The target is the DUF2218 domain-containing protein of Marinagarivorans algicola, or possibly one domain of it.

Target sequence: MMNYQKINQATAYVSSEKSGFLMAKLSRHFSHKIDVQYTEKATVMTFSIGVCKIFIEKNLLRIECASPSVDELKELMDVIKSHFDRFASKEGVTVTWS

Starting antibody Fv, with heavy chain (HC) and light chain (LC) each numbered sequentially: VH: EVQLQQSGPELVKPGASVKMSCKASGYISEKDYIHWVKQKPGQGLEWIGYIQLYTGDTKYNEKFKGKATLTSDKSSSTAYMELSSLTSEDSAVYYCARLWFTYYWGQGTLVTVSA VL: DIVMTQSPATLSVTPGDRVSLSCRASQSIDIDLHWYRQKSHESPRLLIKYVSSLMSGIPSRFSGSGSGSDFTLSINSVEPEDVGVYYCQNDYKVPITFGSGTKLEIK

All structures and binding outcomes here were computed, not measured.

## Design 1: LC 30 and 32

Changing LC aspartate 30 to leucine and LC aspartate 32 to asparagine made predicted binding much weaker than in the starting reference. In the first LC loop, both aspartates had hydrogen-bonded to target His29, and LC Asp32 also engaged target His83 and Lys33. The variant could not be placed reliably, suggesting that this basic patch needed at least one of the acids.

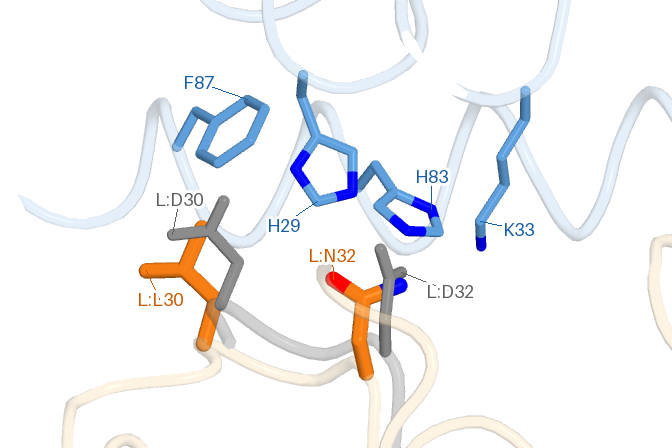
LC Asp30 to Leu and Asp32 to Asn near target His29, Lys33 and His83, with old side chains gray, new ones orange and the target blue. In every panel, a dashed line is a polar contact in that particular model; some don't hold up in repeat predictions, and the text doesn't count them.

## Design 2: LC 32

LC aspartate 32 to phenylalanine was predicted to destabilize the complex greatly, again leaving no trustworthy model. A phenyl ring can neither replace hydrogen bonds to histidines nor form the salt bridge with target Lys33, which probably explained the loss.

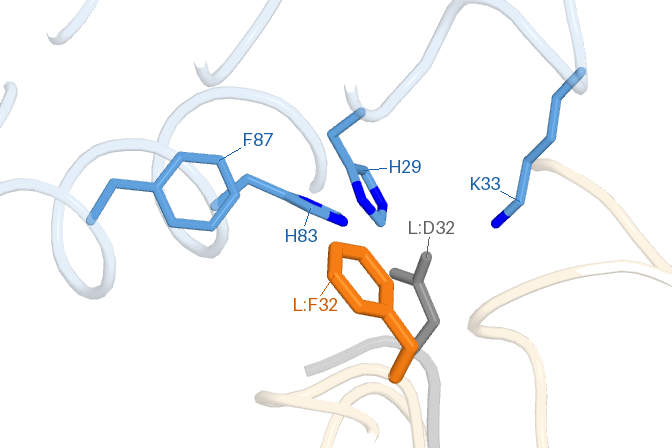
LC Asp32 to Phe near target His29, Lys33 and His83.

## Design 3: HC 31 and 52

With HC lysine 31 to tyrosine and HC glutamine 52 to lysine, predicted binding was stronger, and this became the reference. HC Tyr31 lay against target Thr46, as the lysine had, while position 52 made no consistent contact in either form. Elsewhere, HC Trp100 gained contact with target His32, and HC Tyr103 a hydrogen bond to target Glu75. Neither substitution could be credited alone.

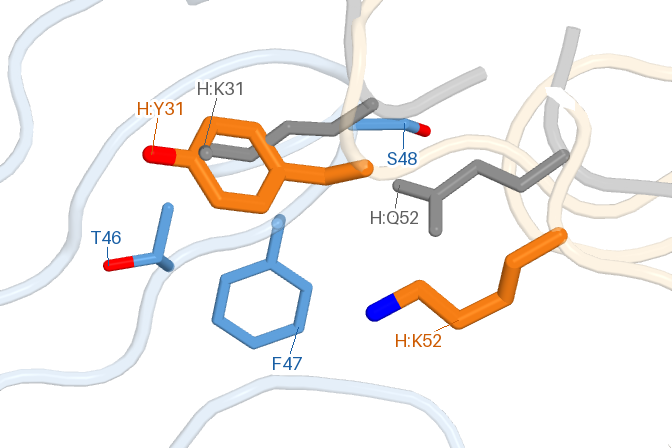
HC Lys31 to Tyr and Gln52 to Lys, with target Thr46, Phe47 and Ser48.

## Design 4: HC 30 and LC 93

HC glutamate 30 to lysine with LC lysine 93 to tyrosine left predicted binding essentially unchanged. HC 30 stayed clear of the target. LC Tyr93 rested on target His32, which the lysine had only grazed, but this brought no net benefit, and the reference stood.

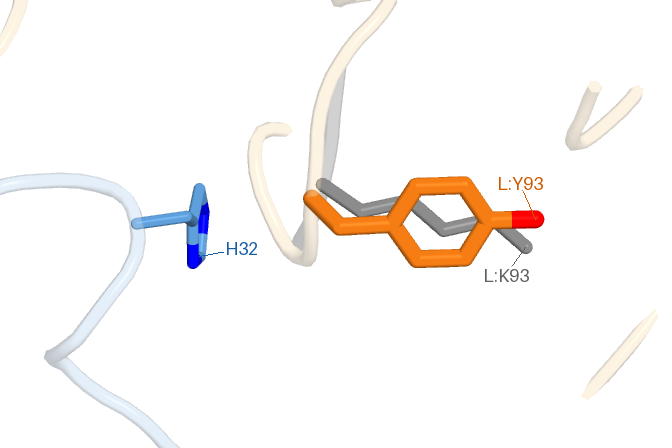
LC Lys93 to Tyr beside target His32.

## Design 5: HC 50

HC tyrosine 50 to asparagine was predicted to stabilize the complex and was carried forward. Neither side chain in this second-loop position contacted the target consistently, so the effect was probably indirect. HC Lys59 gained a hydrogen bond to the backbone of target His32, and HC Tyr33 eased away from target Lys33. Removing the ring may have let its neighbors settle differently.

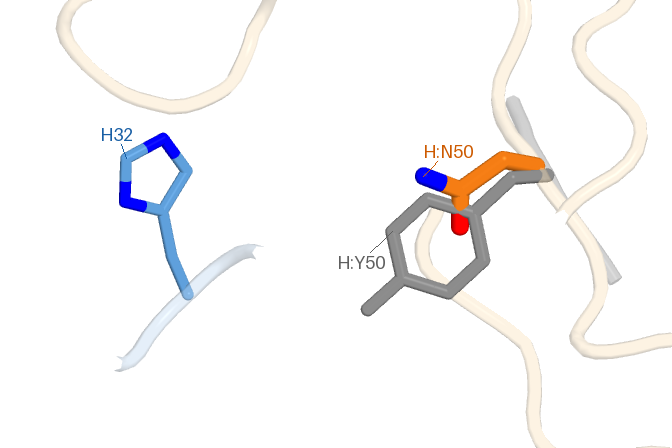
HC Tyr50 to Asn, with target His32.

## Design 6: HC 33 and LC 50

Predicted binding was much weaker after HC tyrosine 33 to isoleucine and LC tyrosine 50 to phenylalanine. LC Phe50 kept the contacts with target Val79 and His83, and HC 33 still only brushed target Lys33. However, HC Phe101 lost target Ile34, and HC Ser29 lost packing against target Ser48. The HC 33 ring may have supported nearby loops, though its role was not isolated.

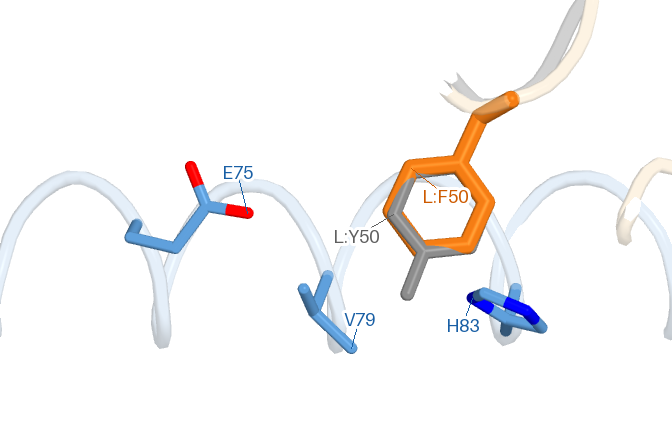
LC Tyr50 to Phe near target Glu75, Val79 and His83.

## Design 7: LC 31

LC isoleucine 31 to phenylalanine had no clear effect on predicted binding and was not kept. Both residues lay against Ser82, His83 and Arg86 on a target helix, which apparently accommodated either hydrophobic shape. A few contacts elsewhere lapsed, including the HC Tyr103 hydrogen bond.

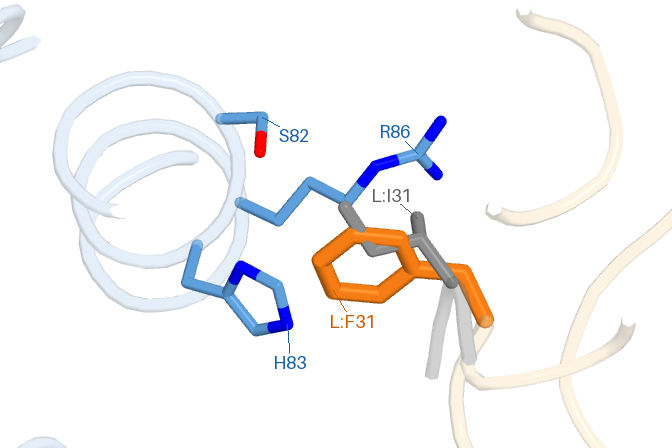
LC Ile31 to Phe against target Ser82, His83 and Arg86.

## Design 8: HC 102

HC threonine 102 to phenylalanine, in the third HC loop, was predicted to destabilize the complex severely. The threonine had just reached target Ile49, whereas the ring pressed on target Asp71 and Glu72, poor partners for a nonpolar group. The antibody shifted, losing the hydrogen bond from HC Ser29 to target Ser48 and a salt bridge that HC Lys52 made with target Asp35 in the reference.

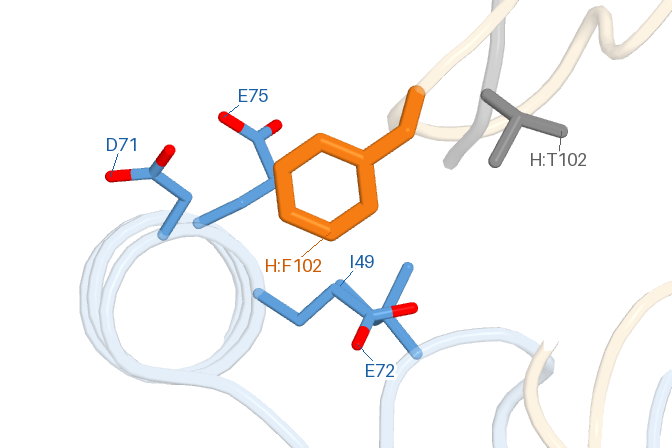
HC Thr102 to Phe near target Ile49, Asp71 and Glu72.

## Design 9: HC 102 and LC 50

Combining HC threonine 102 to tyrosine with LC tyrosine 50 to aspartate left predicted binding about level, so the reference stayed. HC Tyr102 hydrogen-bonded to target Glu72 and the Ser48 backbone, suggesting that a hydroxyl made a ring acceptable here. LC Asp50 gave up the packing against target Val79 and His83, so a gain and a loss may have cancelled.

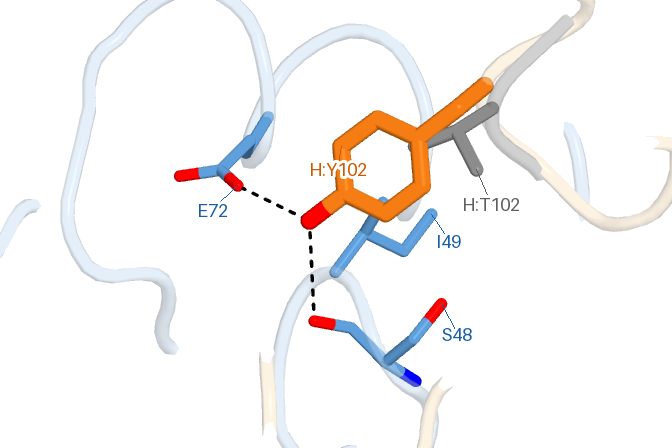
HC Thr102 to Tyr with target Ser48, Ile49 and Glu72.

## Design 10: HC 103

HC tyrosine 103 to arginine weakened predicted binding. The tyrosine had both touched and hydrogen-bonded to target Glu75. Despite its complementary charge, arginine found no lasting partner, perhaps because the flexible chain lacked the ring's fit.

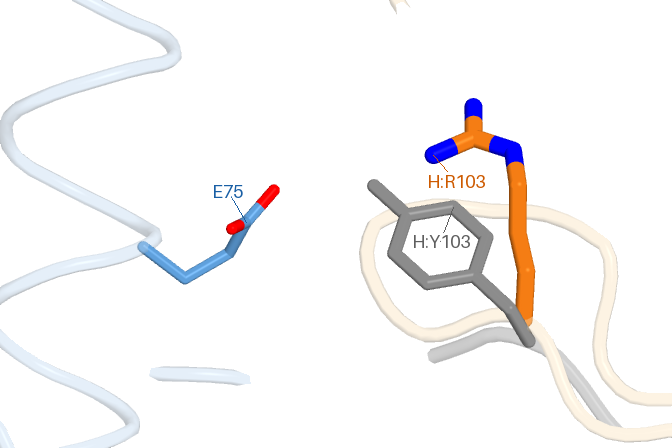
HC Tyr103 to Arg near target Glu75.

## Design 11: HC 59 and LC 50

HC lysine 59 to leucine plus LC tyrosine 50 to arginine was predicted to be roughly neutral and was not adopted. LC Arg50 kept contact with target Val79 and formed salt bridges with target Glu75 and Asp78. These may have been offset by the loss of hydrogen bonds from HC 59 to target His32 and from HC Tyr103 to target Glu75.

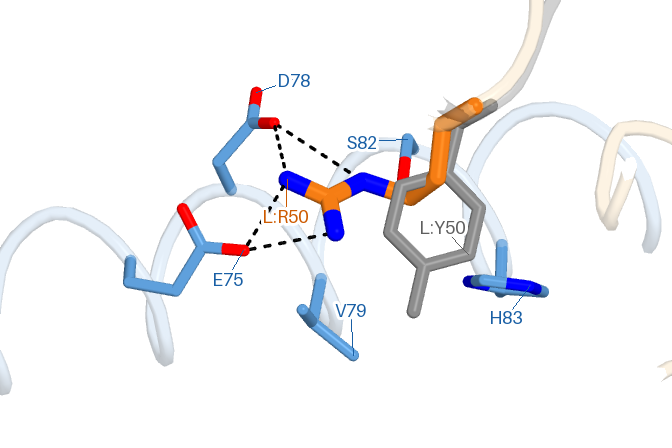
LC Tyr50 to Arg near target Glu75, Asp78 and Val79.

## Design 12: HC 33 and LC 28

HC tyrosine 33 to phenylalanine and LC serine 28 to asparagine together strengthened predicted binding, giving a new reference. The longer LC Asn28 hydrogen-bonded to target Arg86, which serine had scarcely reached. HC Phe33 retained a ring and its glancing contact with target Lys33. The new bond was a plausible cause, but the substitutions were not tested separately.

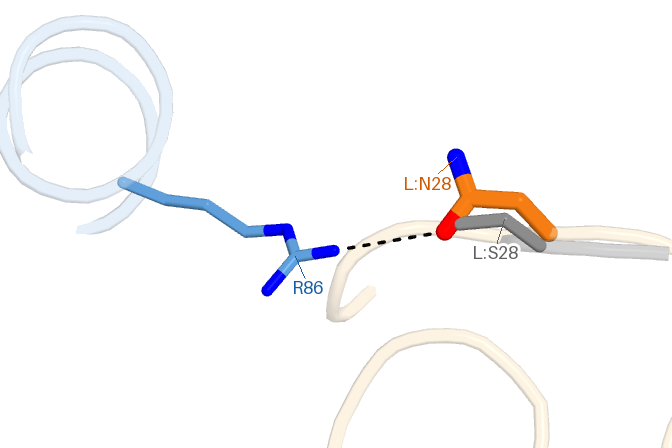
LC Ser28 to Asn beside target Arg86.

## Design 13: HC 33 and LC 50

HC phenylalanine 33 to proline with LC tyrosine 50 to isoleucine made predicted binding far weaker. No dependable model remained to show what became of the LC 50 contacts with target Val79 and His83. Since LC 50 had lost its ring in designs 9 and 11 without net cost, suspicion fell on the proline, which also constrains the backbone.

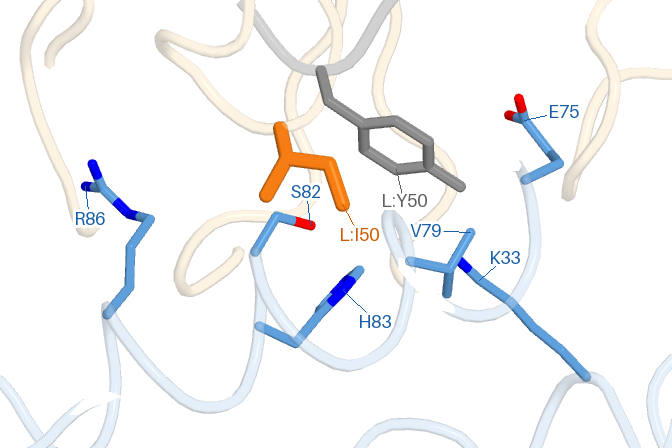
LC Tyr50 to Ile near target Val79 and His83.

## Design 14: HC 101 and LC 32

HC phenylalanine 101 to methionine and LC aspartate 32 to proline were predicted to destabilize the complex drastically, and its arrangement became uncertain. HC Phe101 had sat in a largely hydrophobic pocket of target Phe30, Lys33, Ile34, Phe47, Ile49 and Val79. Methionine might fill it less well, but losing LC Asp32 had been enough for a similar result in design 2.

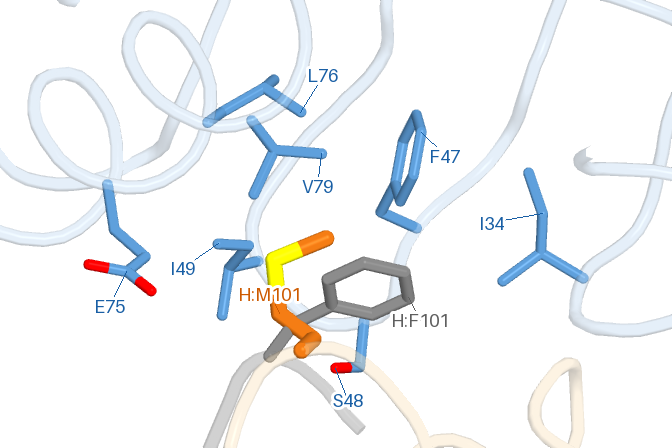
HC Phe101 to Met among target Ile34, Phe47, Ile49 and Val79.

## Design 15: HC 33 and 52

Returning HC phenylalanine 33 to tyrosine while changing HC lysine 52 to leucine gave weaker predicted binding. HC Tyr33 only skimmed the target. Leucine could not keep the salt bridge to target Asp35, and LC Asn28 lost its bond to target Arg86; either loss could have contributed.

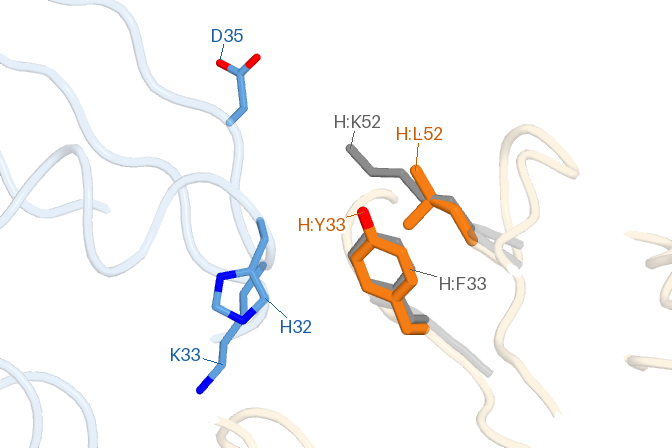
HC Phe33 to Tyr and Lys52 to Leu near target His32, Lys33 and Asp35.

## Design 16: HC 100 and LC 30

HC tryptophan 100 to leucine with LC aspartate 30 to serine was predicted to destabilize the complex. Tryptophan had covered target His32 and Lys33, but leucine reached only Lys33. LC Ser30 traded a salt bridge with target Arg86 for a hydrogen bond and lost target His29. Both the smaller surface and the missing charge may have mattered.

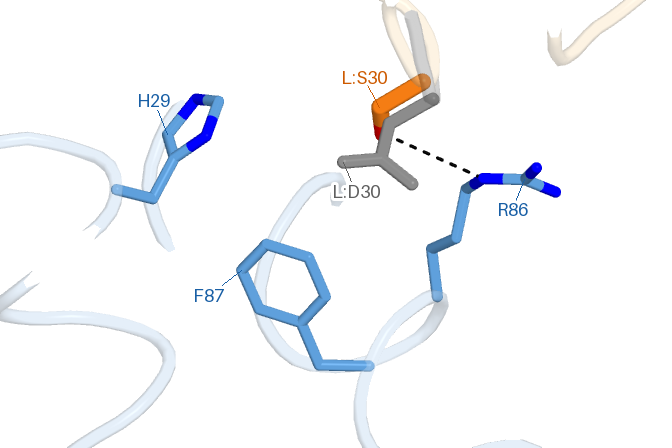
LC Asp30 to Ser near target His29 and Arg86.

## Design 17: HC 103 and LC 31

Predicted binding weakened with HC tyrosine 103 to tryptophan and LC isoleucine 31 to proline. HC Trp103 lost the hydrogen bond to target Glu75, and LC Pro31 exchanged contact with target Ser82 for Arg86. Designs 7 and 11 had tolerated losing that bond, so the further loss of the HC Lys52 salt bridge and some HC Trp100 and Phe101 packing may have contributed.

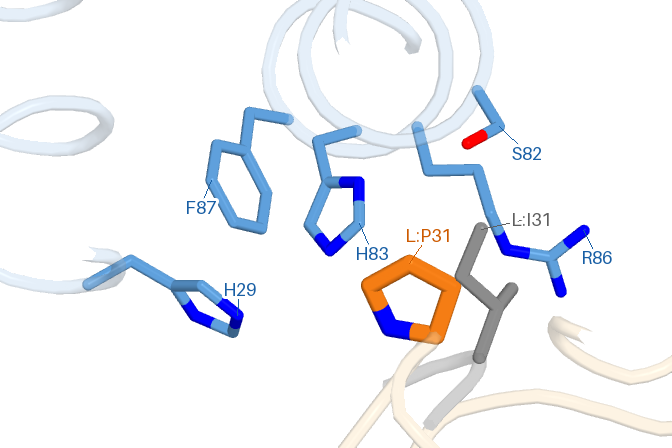
LC Ile31 to Pro near target Ser82, His83 and Arg86.

## Design 18: HC 32 and 100

HC aspartate 32 to asparagine and HC tryptophan 100 to methionine weakened predicted binding. HC Asn32 drew back from target Ser48, and HC Met100, like leucine, kept target Lys33 but missed His32. The antibody shifted, losing its polar links to target Asp35 and Glu75. This again suggested, without proving, a need for the broad indole ring.

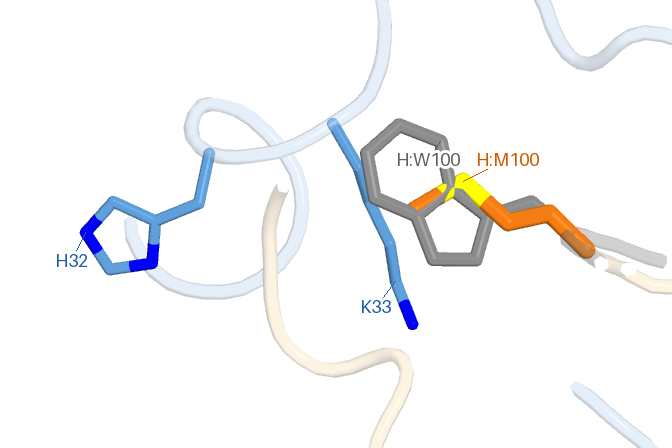
HC Trp100 to Met near target His32 and Lys33.

## What the predictions favored

Design 12 was the best overall, with a confidently modelled interface and much stronger predicted binding than the start. It carried HC Tyr31, Phe33, Asn50 and Lys52, and LC Asn28.

Final sequence: VH: EVQLQQSGPELVKPGASVKMSCKASGYISEYDFIHWVKQKPGQGLEWIGNIKLYTGDTKYNEKFKGKATLTSDKSSSTAYMELSSLTSEDSAVYYCARLWFTYYWGQGTLVTVSA VL: DIVMTQSPATLSVTPGDRVSLSCRASQNIDIDLHWYRQKSHESPRLLIKYVSSLMSGIPSRFSGSGSGSDFTLSINSVEPEDVGVYYCQNDYKVPITFGSGTKLEIK

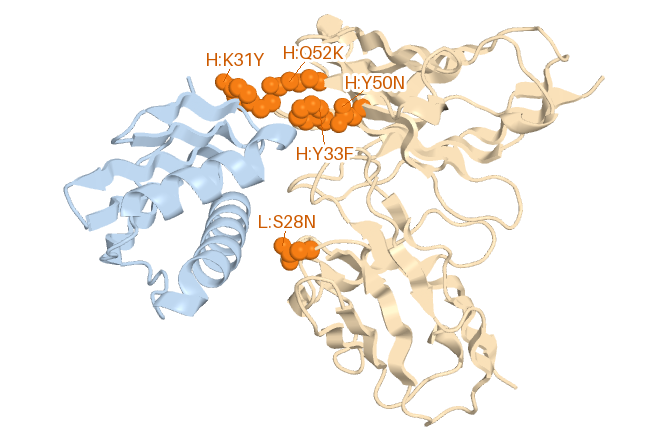
The final complex, with the target pale blue, the antibody pale orange and the substituted side chains as orange spheres.

The predictions favored an aromatic core bordered by matched polar groups. HC Phe101 filled the target's hydrophobic pocket, and HC Trp100 spanned target His32 and Lys33, although neither was substituted alone. The target's basic patch of His29, Lys33, His83 and Arg86 suited acids and hydrogen-bond acceptors: LC Asp32 most clearly, along with LC Asp30, Asp91 and Asn28. Target Asp35 paired with HC Lys52, and target Glu75 with HC Tyr103 and LC Lys49. A ring at HC 33 and the smaller asparagine at HC 50 seemed to help indirectly, while LC 31 accepted isoleucine or phenylalanine.

The models argued against removing LC Asp32, placing a purely nonpolar ring at HC 102 beside the target's acids, or putting arginine at HC 103. Designs that shrank HC Trp100 or removed the HC 33 ring also had weaker predicted binding, though always alongside a second substitution.